The target was the HicB-like antitoxin of toxin-antitoxin system domain-containing protein from Cyanophyceae.

Target sequence: MHYVVVIEKADSNYSAYVPDLPGCVTTGATLEEVKQMIAEAIEFHIEGMLEDGLPIPKPTSIAHEVEVANYSKT

Starting minibinder sequence: SPAAEEERIKQNSKFIAFYQKLAAIIAKEYKKDPDITEKFIDEMADLVEEAAKEIDSAAMRHFLGPGASPEQARKNAKYFIKTLIKKIKAQ

Predicted structure:
């Protein structure tokens, strides 16, 4: 099961959130750290939902990359 | 645009500072008294609601649930706080 994660740069660190899990957010000092922290946050979030007897939201978000031309030369 | 990028970075930095402050407050309370009360959770939810008035970032919006009613946003905040407490306990 794969959840899409969005990582956002800040001045000197990163935040991450999970579009399909409202309230699942974390931060990290480096890209590697925030990747680890959001994976742990997802596990805690799902564990809490199971403890509360809530259905686990299915991952329905898809991340798609689009390459664009380099417009800086002209 | 560069201005829009700088604004997004600024707002995300505000979110991260708030997240770290909230985590530090909870960790300090847990160290003092591991029996975290519902009253304390409500007080932390108040802090999240006030921060949401000042922070306009994607992380904050998804934290509360995009388009959520005030009641649902508070439930999301309290659920996050309970999850953060659980993470702190596991450390």
């Amino acid at each position: 099961m794969h959840y899409v994660v969005v990582i956002e740069k800040a001045d000197s660190n990163y935040s991450a959130y999970v579009p399909d899990l409202p309230g699942c957010v974390t931060t990290g000092a480096t890209l590697e750290e925030v990747k680890q922290m959001i994976a742990e946050a997802i596990e805690f979030h799902i564990e809490g939902m199971l403890e509360d007897g809530l259905p686990i939201p299915k991952p329905t978000s898809i991340a798609h990359e689009v390459e664009v031309a380099n417009y800086s030369k002209t | 645009s560069p201005a829009a990028e700088e604004e997004r970075i600024k707002q995300n930095s505000k979110f991260i500072a708030f997240y770290q402050k909230l985590a530090a407050i909870i960790a300090k309370e847990y160290k003092k008294d591991p029996d975290i009360t519902e009253k304390f959770i409500d007080e932390m939810a108040d802090l999240v609601e006030e921060a949401a008035k000042e922070i306009d970032s994607a992380a904050m919006r998804h934290f509360l649930g995009p388009g959520a009613s005030p009641e649902q946003a508070r439930k999301n905040a309290k659920y996050f706080i309970k999850t953060l407490i659980k993470k702190i306990k596991a450390q």

All structures and binding outcomes described here were predicted by computation, not observed in an experiment.

The first mutant, F15I+I16L, had a strongly negative predicted binding outlook against the starting design, which remained the baseline. In the binder's first helix, F15 had rested against target S15 and V25, and I16 against target N13, Y14, S15 and T27. The mutant could not be placed reliably on the target. Both new side chains were still hydrophobic, which suggested that shape mattered here, but neither change could be blamed individually.

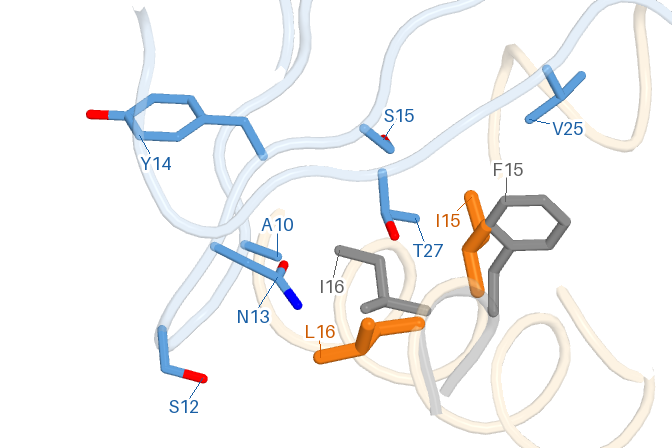
F15I+I16L near target N13, Y14, S15, V25 and T27, with old side chains in gray, new ones in orange and target residues in blue. Only one of the repeated predictions is pictured each time, with dashes for its possible hydrogen bonds; the text goes by what most predictions agree on, which may be fewer bonds.

For I16A, predicted binding to the target was lower, and the change was dropped. Where isoleucine had covered target N13, Y14, S15 and T27, alanine only grazed N13 and T27. Nearby, binder N12 lost its hydrogen bonds to target S15 and the E8 backbone. A methyl group was probably too small to fill this part of the interface.

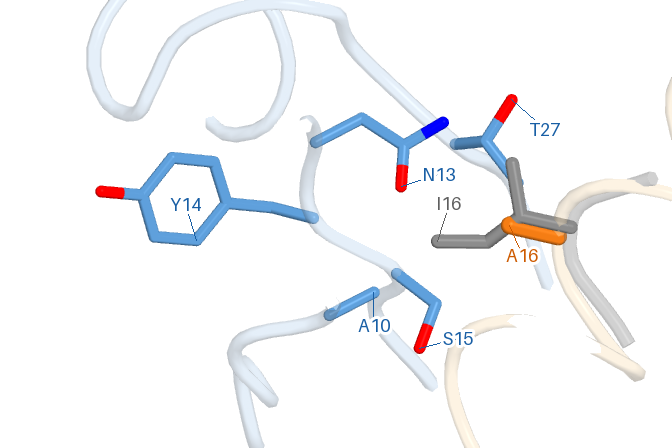
I16A beside target N13, Y14, S15 and T27.

I16L+Y79S was predicted to make the binder bind far worse, so the baseline stood. In helix 4, binder Y79 had lain against target H45, G48 and M49 and hydrogen-bonded to their backbone. No dependable bound structure emerged for the mutant. Serine probably lacked the reach of tyrosine, but I16L had now appeared in both severely weakened mutants and might have contributed too.

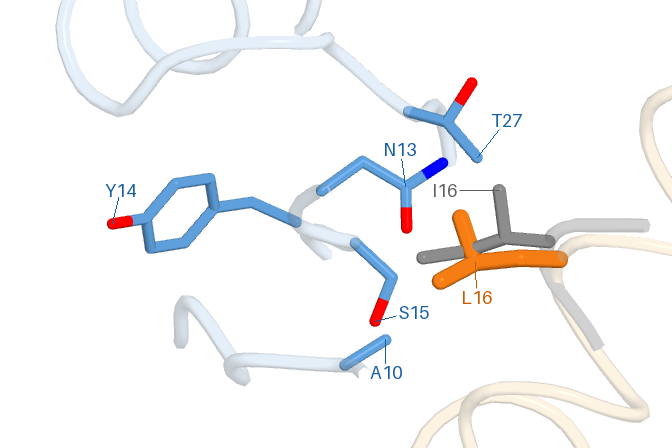
The I16L change of this mutant, with target N13, Y14, S15 and T27.

With Y19L in place, the baseline was expected to be matched as a binder, and the change was not kept. Binder Y19, in helix 1, had touched V25, T26 and T27 on a target strand. Leucine retained V25 and T27, while binder A90 lost contact with target F44. A medium-sized hydrophobic side chain appeared to serve about as well as the aromatic ring.

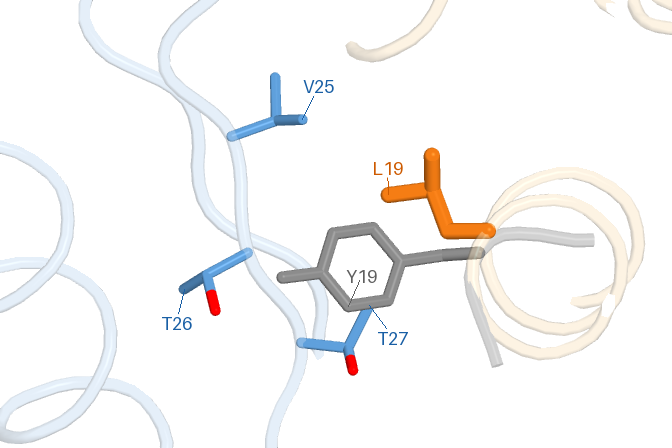
Y19L alongside target V25, T26 and T27.

A58P left the modelled binding neither tighter nor looser than the baseline's and was set aside. In helix 3, proline kept alanine's contact with target Y17 and added E8. Binder H62 gained a hydrogen bond to the target V18 backbone and contact with P22, while binder N12 lost its bonds to target E8 and S15. These gains and losses may have cancelled.

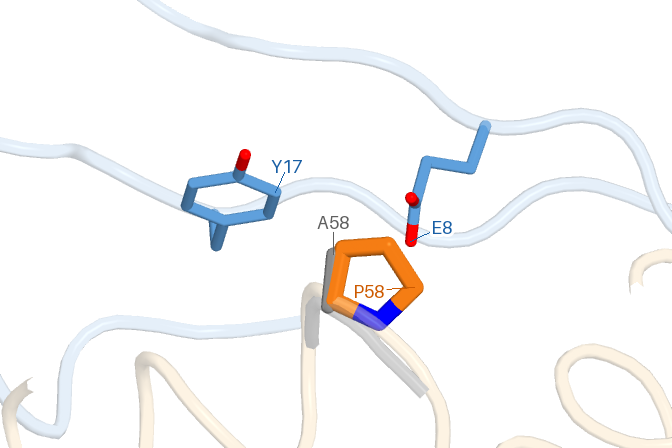
A58P with target E8 and Y17.

The computed binding outlook for N12W was negative, and asparagine stayed. Binder N12, in helix 1, had sat against target A10 and hydrogen-bonded to S15 and the backbone of E8 and K9. The mutant's position on the target was too uncertain for its contacts to be read. A bulky indole plausibly did not fit a site that suited a small amide able to both donate and accept hydrogen bonds.

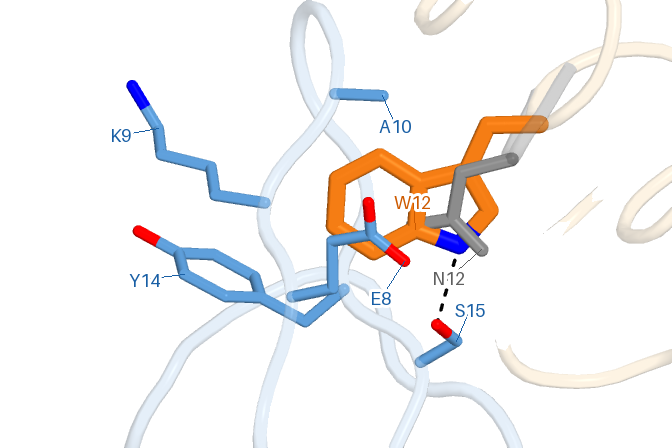
N12W near target E8, K9, A10, Y14 and S15.

For Y79R, predicted binding was far higher, and this mutant became the baseline. Arginine kept the packing against target H45 and M49, gave up tyrosine's backbone hydrogen bonds and formed a salt bridge with target D52. Its long stem and charged tip seemed well suited to a helix surface with an acid beside it. Elsewhere, binder H62 gained a bond to the target V18 backbone and binder N76 met target P22, while binder Y19 left target V25 and binder F63 lost its backbone bond to target G23.

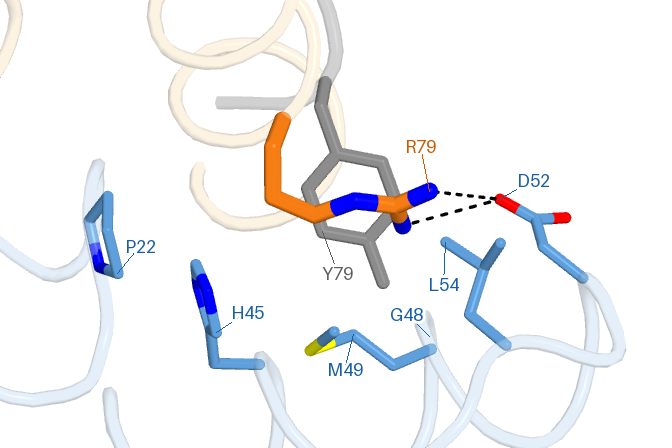
Y79R among target H45, G48, M49, D52 and L54.

H62M was predicted to make the binder bind no differently from the new baseline and was not carried forward. In helix 3, histidine had contacted target Y17, V18, P19 and P22 and hydrogen-bonded to the backbone of V18 and L21. Methionine touched only Y17 and P19. The contacts did not explain why so much could be lost at so little cost.

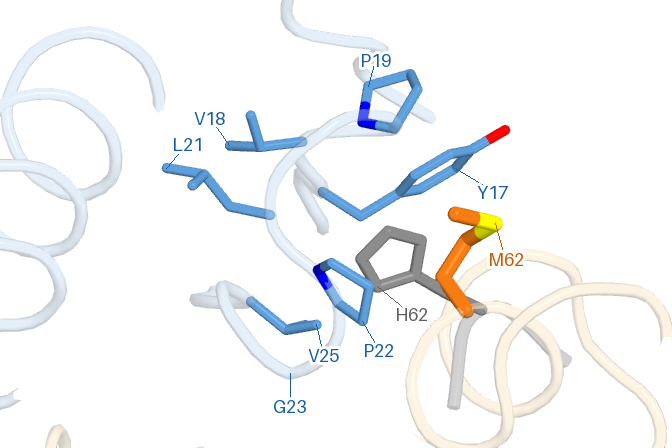
H62M beside target Y17, V18, P19, L21 and P22.

When I16A was tried again, now alongside R79, the baseline was expected to remain the better binder and was retained. Alanine again reduced the broad contact with target N13, Y14, S15 and T27 to a light brush with N13 and T27, and binder N12 again lost its bonds to target E8 and S15. Since A58P had shed those same bonds without a net penalty, the missing isoleucine packing was the likelier cause.

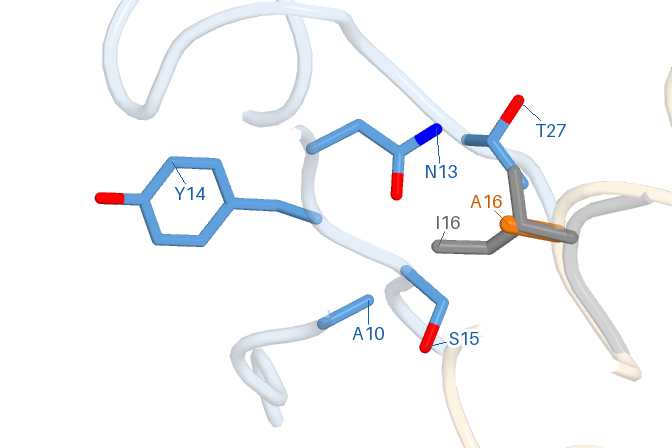
I16A with target A10, N13, Y14, S15 and T27.

S13K gave a looser binder than the baseline in the prediction and was discarded. Serine, in helix 1, had hydrogen-bonded to both the backbone and side chain of D11 in a target loop. Lysine replaced these bonds with packing and a salt bridge, and binder R8 gained a salt bridge to target E8. However, binder I9 lost target D11, and binder N12 and H62 lost bonds to the target K9 and V18 backbone, respectively. The new charge pairs apparently did not repay the loss of a close polar fit.

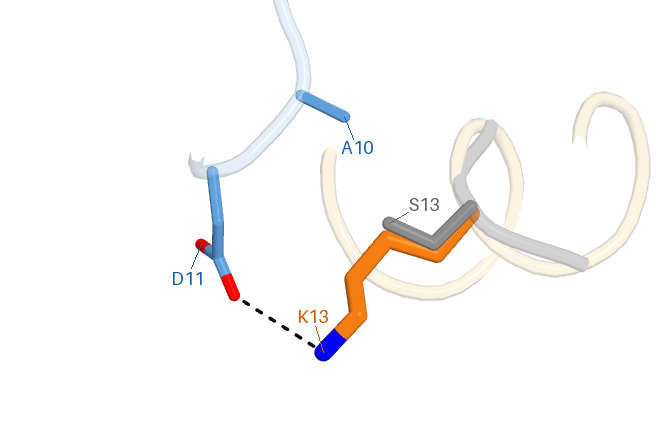
S13K next to target A10 and D11.

F63H+N76R had a neutral predicted binding outlook, and neither change was kept. In helix 3, binder F63 had leaned on target G23 and V25. Histidine touched target Y17, V18, P19, P22 and V25 and hydrogen-bonded to the backbone of V18, L21 and G23, while binder H62 lost its packing against V18. In helix 4, R76 touched target P22 as N76 had. The cost of burying a polar ring may have offset the new bonds, though the two changes were not separated.

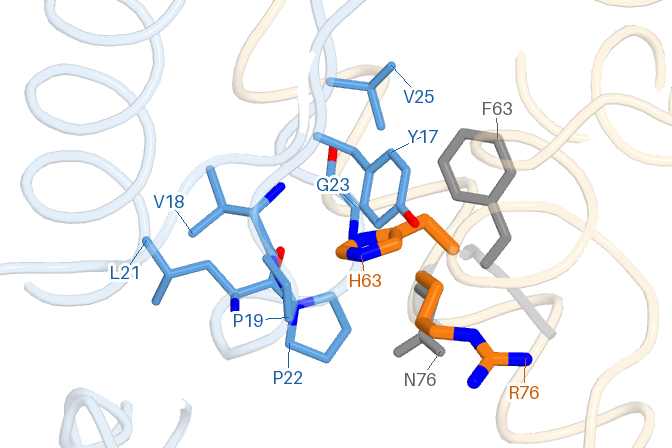
F63H+N76R around target Y17, V18, P19, L21, P22, G23 and V25.

For A90L, computed binding was lower than the baseline's, so alanine stayed. Both side chains touched target F44 from the end of helix 4, and leucine found no new partner. Binder K82 lost its salt bridge to target D52 and binder H62 lost its hold on target V18, although binder Y19 regained target V25 and binder R79 bonded to the target G48 backbone. The extra bulk may have nudged the binder into a less favorable position.

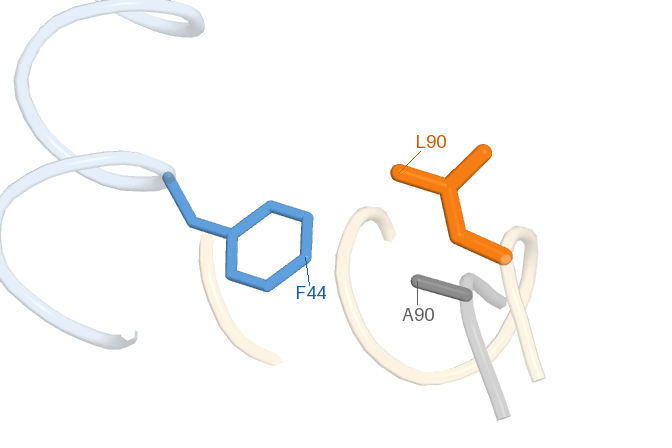
A90L against target F44.

K87R was modelled as making the binder bind about as well as before and was not adopted. In helix 4, lysine had hydrogen-bonded to target T26 and lain against F44. Arginine did both and added contact with target A41, a hydrogen bond to the M37 backbone and a salt bridge with E40. These additions may only have paid for holding a charged group in a partly nonpolar site.

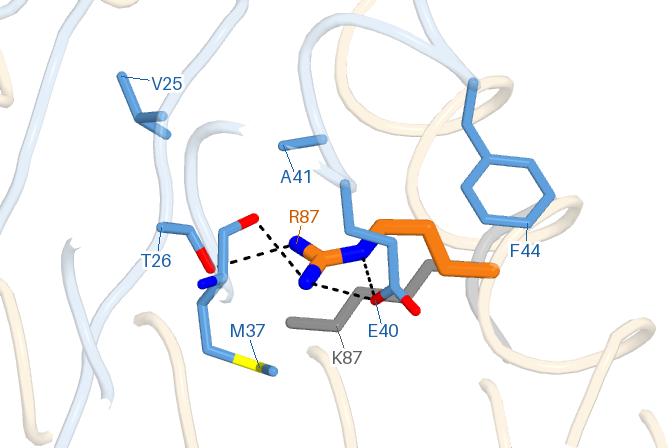
K87R among target T26, M37, E40, A41 and F44.

With K87M, the baseline was predicted to be outperformed as a binder, and the change joined Y79R in a new baseline. Methionine gave up the bond to target T26 and settled against E40, A41 and F44. Binder R79 gained a bond to the target G48 backbone, binder T83 traded its bond to target H45 for contact with A41, and binder K86 left target G48. Taken with K87R, this suggested that the site preferred a flexible, uncharged side chain to additional polar bonds.

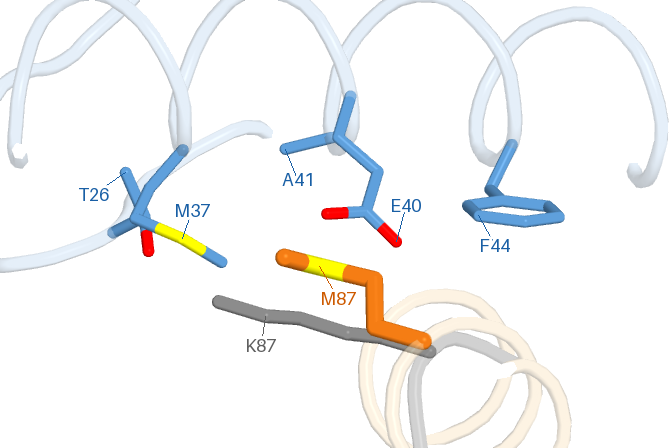
K87M with target T26, M37, E40, A41 and F44.

K86W loosened predicted binding relative to this baseline and was dropped. Binder K86, also in helix 4, had run along target F44 and E47 and formed salt bridges with E47 and E51. Tryptophan touched F44 and E51 but could not pair with either acid. Unlike its neighbor at 87, this position appeared to benefit from a positive charge.

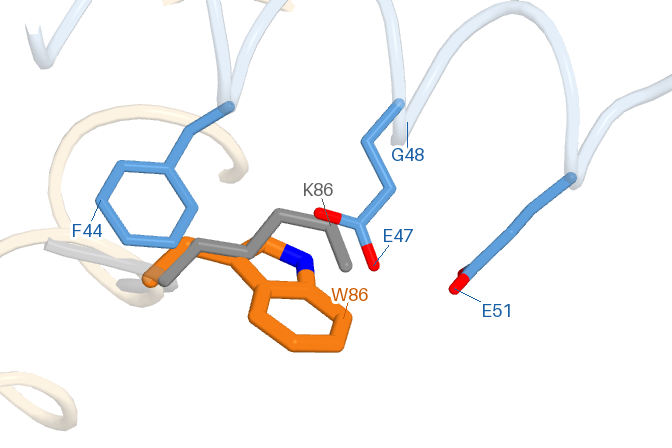
K86W beside target F44, E47, G48 and E51.

The modelled binding outlook for N12Y was negative, leaving the baseline unchanged. Tyrosine spread over target E8, A10, N13, Y14 and S15 and bonded to the backbone of N13, Y14 and S15, and binder R8 gained a salt bridge with target E8. Yet asparagine's bonds to the target E8 and K9 backbone were gone, binder I9 lost target A10 and D11, and binder S13 lost its bond to the D11 backbone. As with tryptophan, the ring was probably too large, here making its contacts at its neighbors' expense.

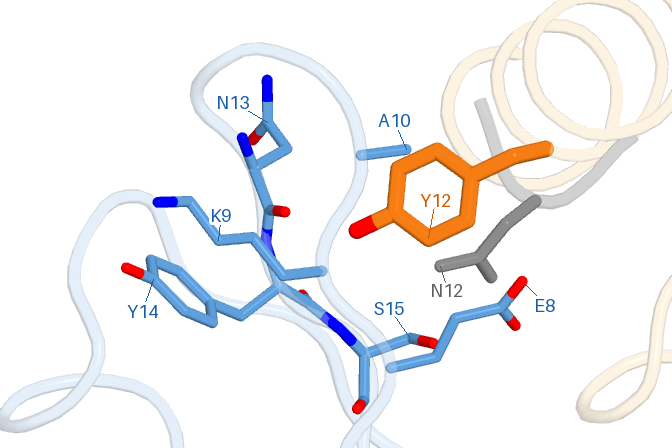
N12Y among target E8, K9, A10, N13, Y14 and S15.

For H62N+F63V, predicted binding was higher, and both changes entered the baseline. Binder H62 had by then touched only target Y17 and P19. Asparagine lay against Y17 and V25, hydrogen-bonded to the V18 backbone and made a backbone-to-backbone bond with G23. Binder V63 kept phenylalanine's contact with target V25 but not G23. Farther away, binder T83 regained its bond to target H45, binder M87 exchanged target E40 for M37, and binder F15 left target S15. The smaller pair may have let helix 3 sit better against the target loop, but neither change could be credited alone.

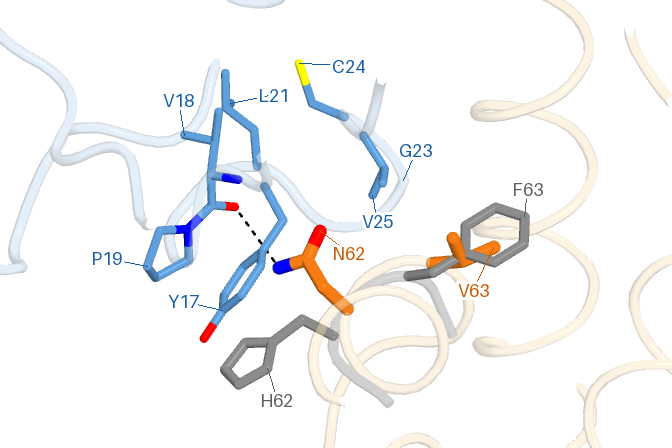
H62N+F63V near target Y17, V18, P19, G23 and V25.

A58L was computed to make the binder bind no differently, and it was not kept. Like proline earlier, leucine retained target Y17 and reached E8, which binder N12 now also packed against. Position 58 seemed to have room for different nonpolar shapes without rewarding the added contact.

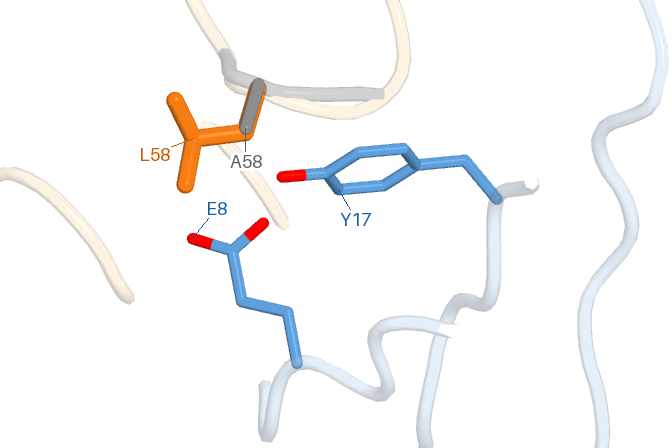
A58L beside target E8 and Y17.

With I9L, the baseline was expected to be equalled as a binder, and isoleucine stayed. In helix 1, binder I9 had touched target A10 and D11, whereas leucine touched K9 and A10. Moving this contact slightly along the target chain appeared to matter little.

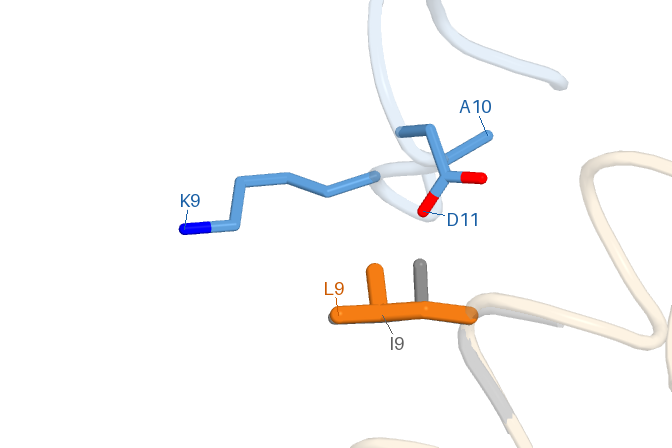
I9L next to target K9, A10 and D11.

The best design overall carried H62N+F63V+Y79R+K87M. It was predicted to bind far better than the starting design, and its interface was modelled with confidence.

Final minibinder sequence: SPAAEEERIKQNSKFIAFYQKLAAIIAKEYKKDPDITEKFIDEMADLVEEAAKEIDSAAMRNVLGPGASPEQARKNAKRFIKTLIKMIKAQ

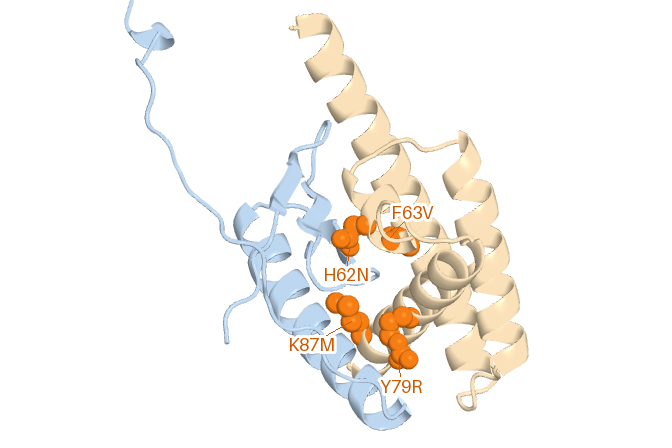
The whole final complex, with the target in pale blue, the binder in pale orange and the side chains of H62N+F63V+Y79R+K87M as orange spheres.

On binder helix 4, the predictions favored positive charge facing the target's acids and a nonpolar side chain beside target F44. Arginine at 79, paired with target D52, gave the largest predicted gain, and lysine at 86 suited target E47 and E51 better than tryptophan did. At 87, methionine against target M37, A41 and F44 was preferred to lysine or arginine, while position 90 was better left small.

On helix 1, the predictions favored small polar residues, N12 and S13, along target E8 to D11, and isoleucine at 16 against target N13 to S15 and T27. Binder F15 stayed against target V25 but was never changed alone. On helix 3, they favored N62 and V63 together against target Y17, V18, G23 and V25. Binder positions 9, 19 and 58 tolerated the nonpolar alternatives tried, without benefit.

The predictions argued against aromatic rings at binder position 12, lysine at 13, alanine at 16, tryptophan at 86 and leucine at 90, and against both pairs containing I16L. Extra contacts alone were a poor guide to predicted binding, which seemed to depend more on each side chain suiting its site in size and charge.